# Nanobody substitutions against LpqH

How can a binder grip a surface that offers no charged side chains? This site on the Mycobacterium tuberculosis lipoprotein LpqH consists of strands rich in glycine and threonine, flanked by loops that include methionine and proline. All complexes described here were modelled, so every binding outcome is a prediction rather than a measurement.

Target sequence: MDSGPKVVIDGKDQNVTGSVVCTTAAGNVNIAIGGAATGIAAVLTDGNPPEVKSVGLGNVNGVTLGYTSGTGQGNASATKDGSHYKITGTATGVDMANPMSPVNKSFEIEVTCSTKLAAALEHHHHHH

Starting nanobody: QVQLQESGGGLVQPGGSLRLSCIASGRTSSLLVAGWFRQVPGKERTFVSGIDLNKGTTYYVNSVKGRFTISRDRAKNTVYLQMNSLKPEDTAVYYCAAFSDFLYKFYWGQGTQVTVSS

Computed backbone of the complex, before any changes:
Amino acid sequence: MDSGPKVVIDGKDQNVTGSVVCTTAAGNVNIAIGGAATGIAAVLTDGNPPEVKSVGLGNVNGVTLGYTSGTGQGNASATKDGSHYKITGTATGVDMANPMSPVNKSFEIEVTCSTKLAAALEHHHHHH
Amino acid sequence: QVQLQESGGGLVQPGGSLRLSCIASGRTSSLLVAGWFRQVPGKERTFVSGIDLNKGTTYYVNSVKGRFTISRDRAKNTVYLQMNSLKPEDTAVYYCAAFSDFLYKFYWGQGTQVTVSS
Repeated sequence: MDSGPKVVIDGKDQNVTGSVVCTTAAGNVNIAIGGAATGIAAVLTDGNPPEVKSVGLGNVNGVTLGYTSGTGQGNASATKDGSHYKITGTATGVDMANPMSPVNKSFEIEVTCSTKLAAALEHHHHHH
Repeated sequence: QVQLQESGGGLVQPGGSLRLSCIASGRTSSLLVAGWFRQVPGKERTFVSGIDLNKGTTYYVNSVKGRFTISRDRAKNTVYLQMNSLKPEDTAVYYCAAFSDFLYKFYWGQGTQVTVSS
């Protein structure tokens, strides 16, 4: 694991550790971040620039946060440089300690997908 | 998708009672919380009451505590607001709202008018 993910919510680093797993299927890149307890994931189109279909940020201090395209709530955009992705936007959630109090929080995710690196290693293998 | 439909509003004298209903349809299993907001013309919607759909915990703004009761019927996908001891300041459009963790989206009903006047 050479690069850890960066997850920032309302300017505060969430200090997420653990693996980044990326899979490409059916024109989408599915990104899972950290261990099973984080609930942090993203679905992007595999084009350039990627379009953000969804982001889940898990539960942050009692607030369930995320974004889904086409809902008219929140926003997100992504950029791609090789296997490096940056996803930014505004997630929507509910604060269960102050229920029915809608929240909107900024977020930033930076990750490097080892799945694209694995594909590059396949091309190298063809030389041997 | 989730759709919310309110009913039960109307005209009532001060001290009277009304019961609002909010029926949810569609992908209702993803709803975490539901509740009621109200809006007076020219002002923003304000929170009235909410319920945690899993735990059943209820919440109220101070001005309605002791007068309003929120409840749910899981089998009917319905949330109720029993409004007793109504006052003229309770006059507003009442909106049902719910939050889904499937789409990370708040859903709103179309509203039902409550008018409290002599």

Residues are numbered sequentially along each chain, without an antibody numbering scheme. The starting nanobody met the strands mainly through CDR3, while CDR1, CDR2 and framework residues faced the target's M96–P102 loop. Each round modified the current lead and was compared with it.

## 1. K105→N

K105→N in CDR3 was predicted to weaken binding. Lysine had rested against the target's T71 and Q73. The asparagine variant could not be placed reliably, which left the cause unclear.

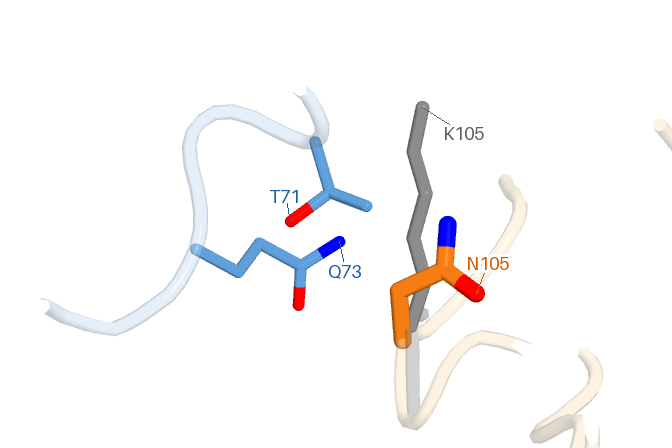
K105→N near target T71 and Q73, with the old side chain gray, the new one orange and target residues blue. These views use one predicted model apiece and draw its polar contacts as dashes; some don't hold up in repeat predictions, and the text doesn't count them.

## 2. F106→L

With F106→L, also in CDR3, the nanobody was expected to be a weaker binder. The phenyl ring had touched target T92, V94, M100 and P102, while the residue's backbone hydrogen-bonded to Q73. No dependable complex emerged, but leucine may have been too small to span that patch.

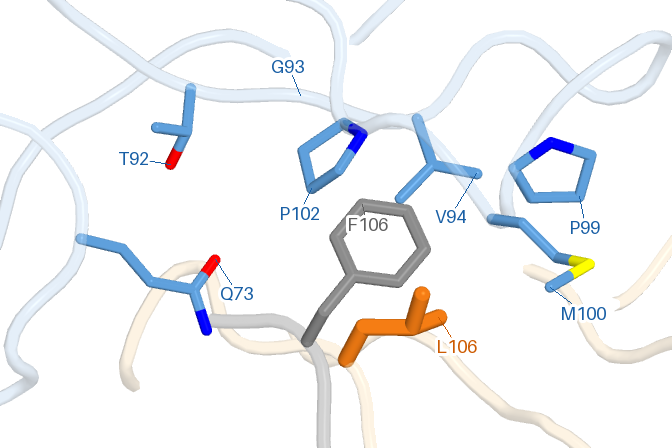
F106→L among target Q73, T92, V94, M100 and P102.

## 3. K105→R

The K105→R variant was predicted to bind worse. Arginine preserved the positive charge beside target T71 and Q73, yet the binding arrangement became uncertain. Charge alone evidently could not stand in for lysine.

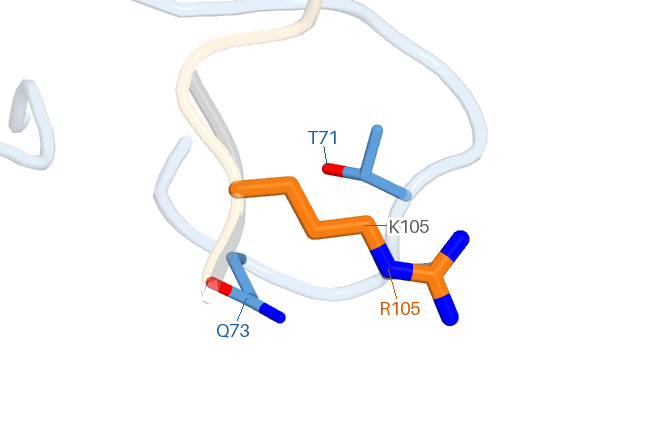
K105→R beside target T71 and Q73.

## 4. K105→A

K105→A was predicted to boost binding, and the variant became the current lead. Alanine still touched target T71 and Q73, suggesting that lysine's long, charged chain had been unnecessary. Nearby, the binder's F102 gained a backbone hydrogen bond to target T68, while L103 lost its packing against that threonine.

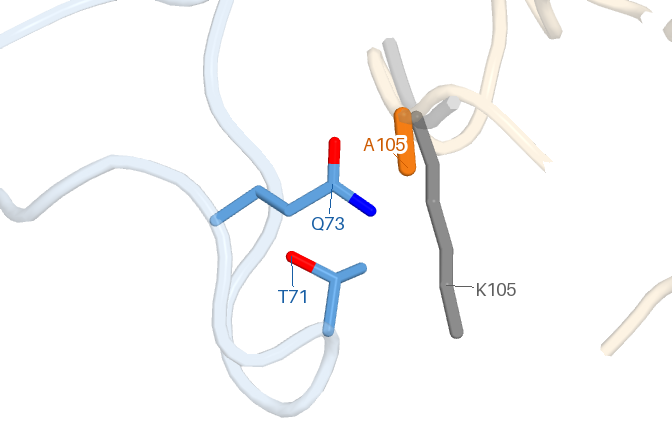
K105→A with target T71 and Q73.

## 5. F106→I

The modelled interaction got weaker with F106→I. The backbone hydrogen bond to target Q73 and the contact with P102 survived, but those with T92, G93, V94 and M100 disappeared. Like leucine, isoleucine probably lacked the breadth of an aromatic ring.

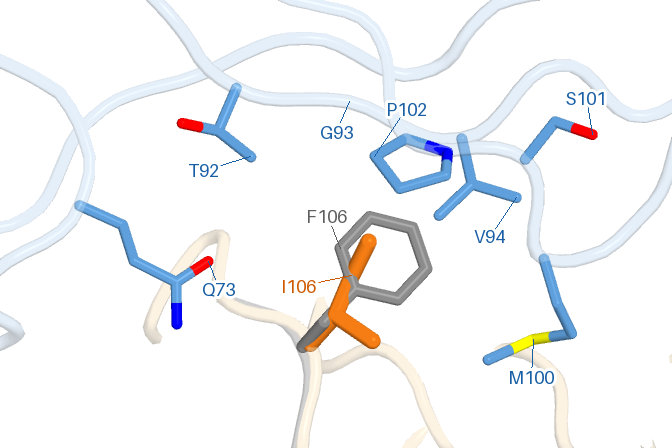
F106→I amid target Q73, T92, G93, V94, M100 and P102.

## 6. Y104→I

Y104→I in CDR3 was predicted to diminish binding sharply. Tyrosine had lain across target G56, L65, G66 and Y67, and without it the model gave no trustworthy placement. Glycines leave a strand's backbone exposed, which plausibly suits a flat ring better than a branched chain.

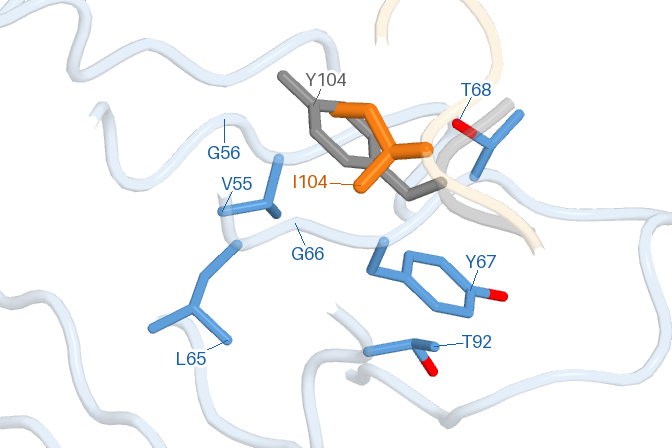
Y104→I by target G56, L65, G66 and Y67.

## 7. Y104→F

Y104→F left predicted binding essentially unchanged, and the current lead kept tyrosine. Phenylalanine covered the same target residues, G56, L65, G66 and Y67. The ring therefore seemed to do the work, with little help from the hydroxyl.

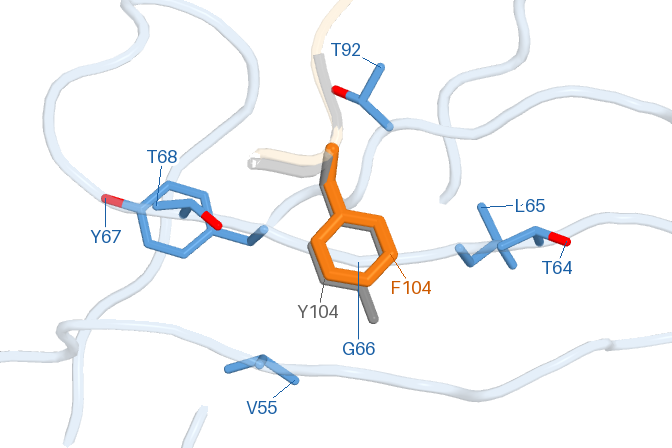
Y104→F over target L65, G66 and Y67.

## 8. L103→D/F106→W

Together, the CDR3 substitutions L103→D/F106→W were predicted to strengthen binding, and both entered the current lead. Aspartate retained the backbone hydrogen bond to target T68 and added packing against T68 and T71, although the binder's F102 lost its bond to T68.

Tryptophan gave up contact with target T92 but kept V94, M100, P102 and the bond to Q73. It also hydrogen-bonded to the G93 backbone, presumably through the indole NH that phenylalanine lacks. Neither substitution was tried alone, so the credit could not be divided.

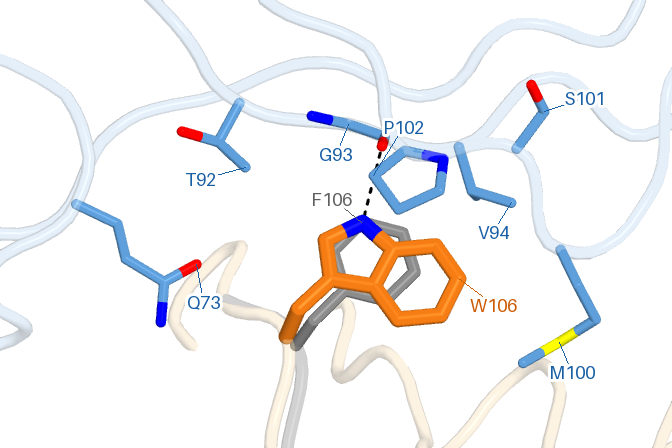
F106→W with target Q73, G93, V94, M100 and P102.

## 9. W106→S

The W106→S variant was expected to be a much weaker binder. Serine held only the backbone hydrogen bond to target Q73, losing the G93 bond and the packing with V94, M100 and P102. At target T92, the binder's Y104 gained a backbone hydrogen bond while its F99 lost contact. Backbone bonds apparently could not make up for the missing ring.

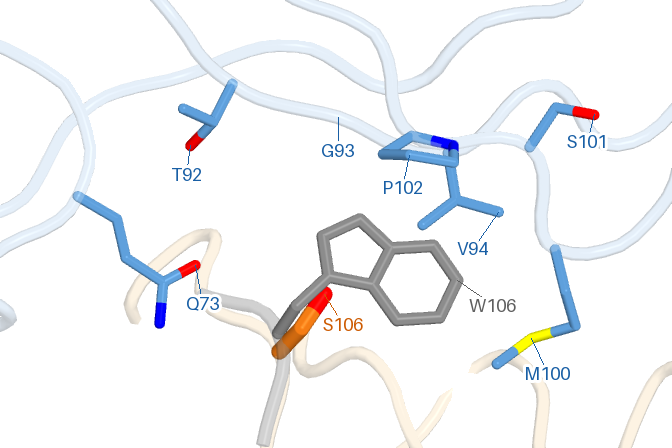
W106→S near target Q73, G93, V94, M100 and P102.

## 10. F99→Y/W106→F

F99→Y/W106→F, both in CDR3, was predicted to diminish binding. Tyrosine traded packing against target T92 for a hydrogen bond to its backbone and stayed on G93 and V94. Phenylalanine preserved tryptophan's packing partners but lost the G93 bond, and the binder's D103 no longer packed against T68. Either substitution could have been responsible.

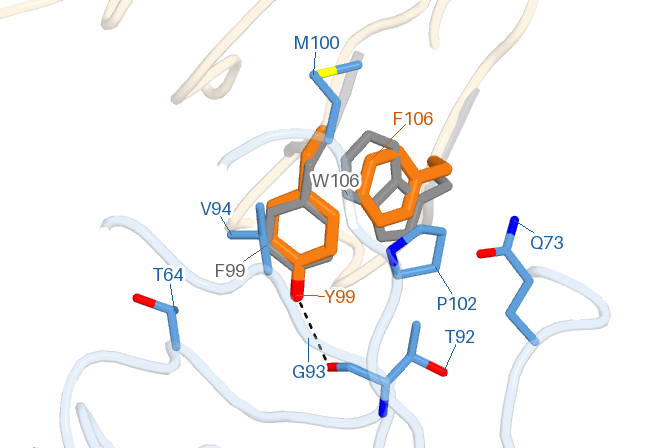
F99→Y and W106→F around target Q73, T92, G93, V94, M100 and P102.

## 11. D52→E/F99→Y

With D52→E/F99→Y, the nanobody was predicted to bind worse. In CDR2, glutamate touched target M96 as aspartate had. Tyrosine kept the contacts with T92, G93 and V94 and again bonded to the T92 backbone. However, the binder's D103 lost its packing with T68 and T71, perhaps reflecting a shift in CDR3 that neither substitution could be singled out for.

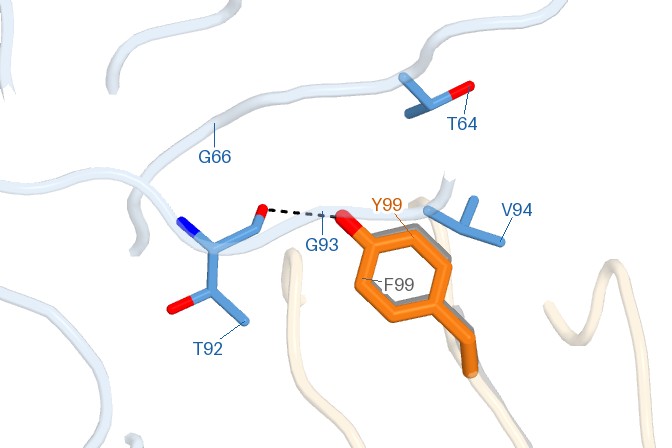
F99→Y against target T92, G93 and V94.

## 12. Y59→L/Y104→K

Y59→L/Y104→K was predicted to weaken binding. The CDR2 tyrosine had sat against target P99, whereas leucine only grazed N98 and P99. Lysine reached L65 and G66 but lost G56, T64 and Y67, and the binder's D103 stopped packing against T68 and T71. Both ring removals thinned the interface, so both may have contributed.

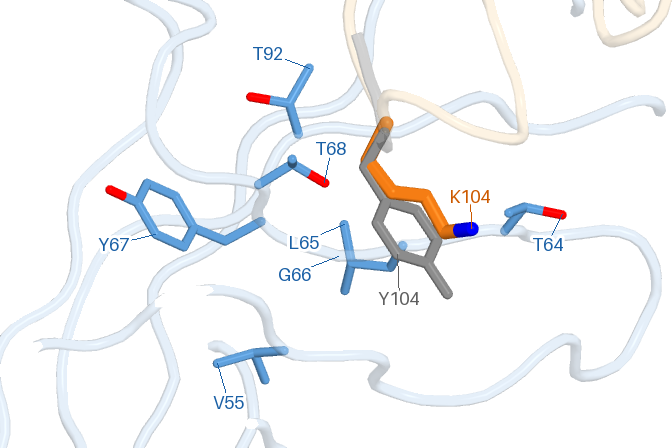
Y104→K alongside target T64, L65, G66 and Y67.

## 13. Y104→R

Y104→R made the modelled interaction far weaker. Arginine hydrogen-bonded to target T68 and the V55 backbone and still touched G66 and Y67, but it left G56, T64 and L65. The binder's W106 gained contact with target P99, while D103 again lost its packing with T68 and T71. New polar bonds seemed a poor exchange for aromatic coverage of these strands.

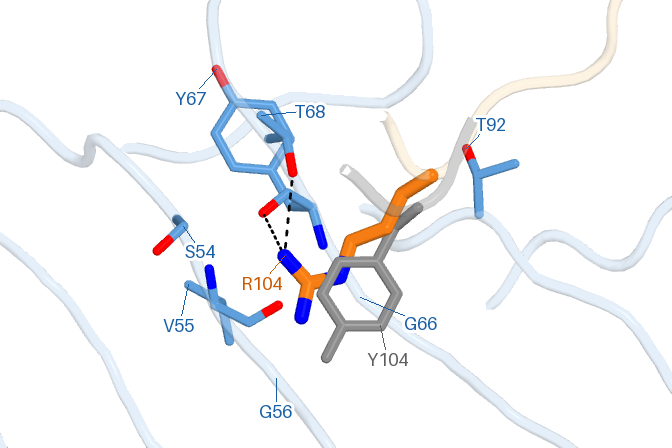
G56, G66, Y67, V55 and T68 of the target around Y104→R.

## 14. G35→M

G35→M in CDR1 was expected to make a stronger binder and was carried into the current lead. Glycine had scarcely reached target M100, whereas methionine settled against P99, probably filling spare room with a flexible, nonpolar chain.

The surrounding contacts rearranged too. The binder's V33, F37 and W106 lost contact with target M100, framework F37 took up S101 and P102, and Y104 gained a backbone hydrogen bond to T92. The benefit may thus have come partly from reseating the target loop.

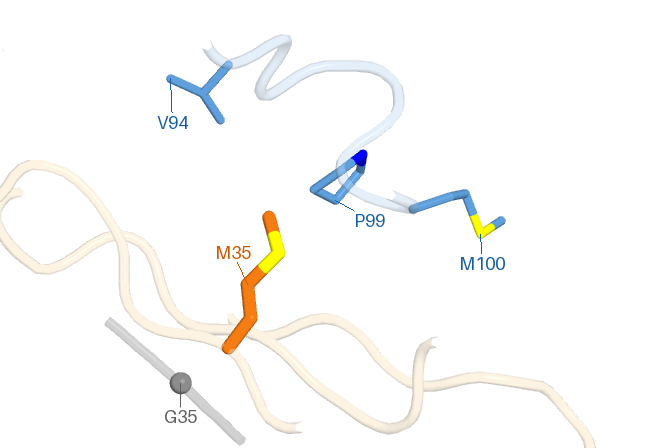
G35→M next to target V94, P99 and M100.

## 15. D52→E/F99→P

The D52→E/F99→P variant was predicted to bind far worse. Aspartate had contacted target M96, and phenylalanine had covered T92, G93 and V94. The new complex was too uncertain to interpret. Proline removed a ring and could have distorted CDR3, but its effect was not separated from glutamate's.

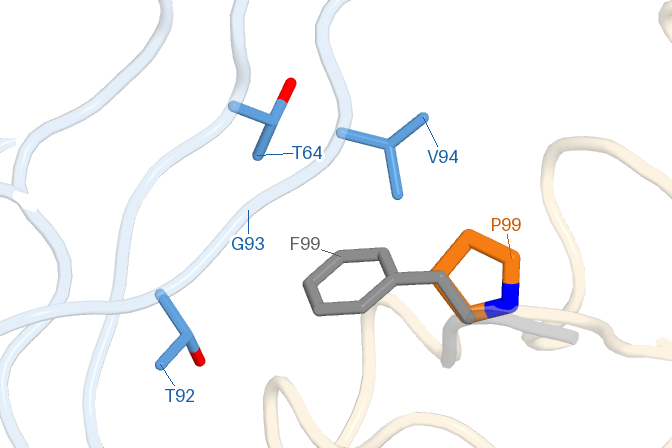
F99→P near target T92, G93 and V94.

## 16. A105→P

A105→P was predicted to weaken binding severely. Alanine had touched target T71, and no credible arrangement was found with proline. Because proline restricts the backbone and lacks an amide hydrogen, it may have disrupted a stretch whose neighbouring residues made backbone hydrogen bonds to T68, T92 and Q73.

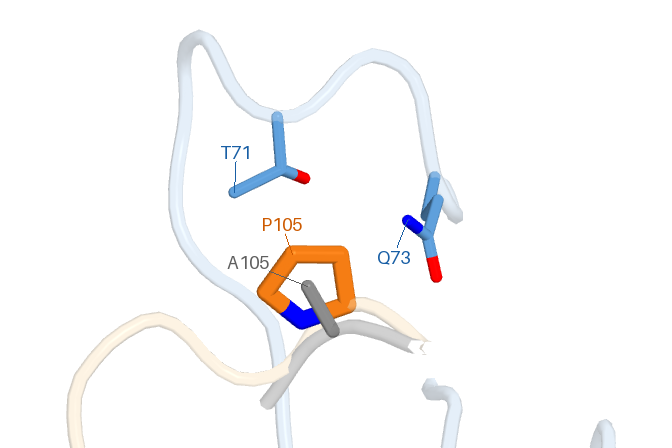
A105→P beside target T71 and Q73, with the variant overlaid on the earlier design's pose.

## The best design and what the target wants

The best design came from round 14 and carried G35→M/L103→D/K105→A/F106→W. It was predicted to bind far better than the starting nanobody, and its interface was modelled with confidence.

Final nanobody: QVQLQESGGGLVQPGGSLRLSCIASGRTSSLLVAMWFRQVPGKERTFVSGIDLNKGTTYYVNSVKGRFTISRDRAKNTVYLQMNSLKPEDTAVYYCAAFSDFDYAWYWGQGTQVTVSS

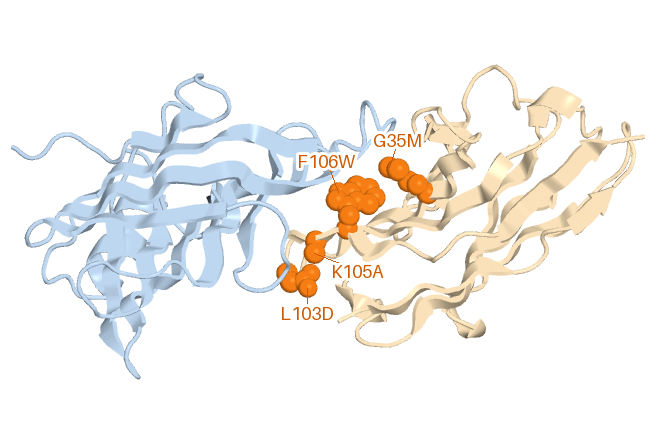
The final complex, with the target pale blue, the binder pale orange and side chains that differ from the start shown as orange spheres.

The predictions favor an aromatic CDR3 anchored by backbone hydrogen bonds. Binder position 104 needs a flat ring, tyrosine or phenylalanine, over target G56 and L65–Y67. Position 106 needs a large aromatic against V94 and P102, with tryptophan also able to bond to G93. Between them, alanine suits position 105. Aspartate at 103 has support only in combination with W106.

Outside CDR3, the predictions favor methionine at binder position 35 against target P99. The binder's D52, Y59 and F99 are reasonable to retain, although they were changed only in pairs. Its V33, F37 and F47 also contact the target's V94–P102 stretch but were never varied.

The substitutions to avoid, on these predictions, are branched or basic side chains at 104, aliphatic or small ones at 106, and asparagine, arginine or proline at 105. An added hydrogen bond is unlikely to pay off here if it costs aromatic packing.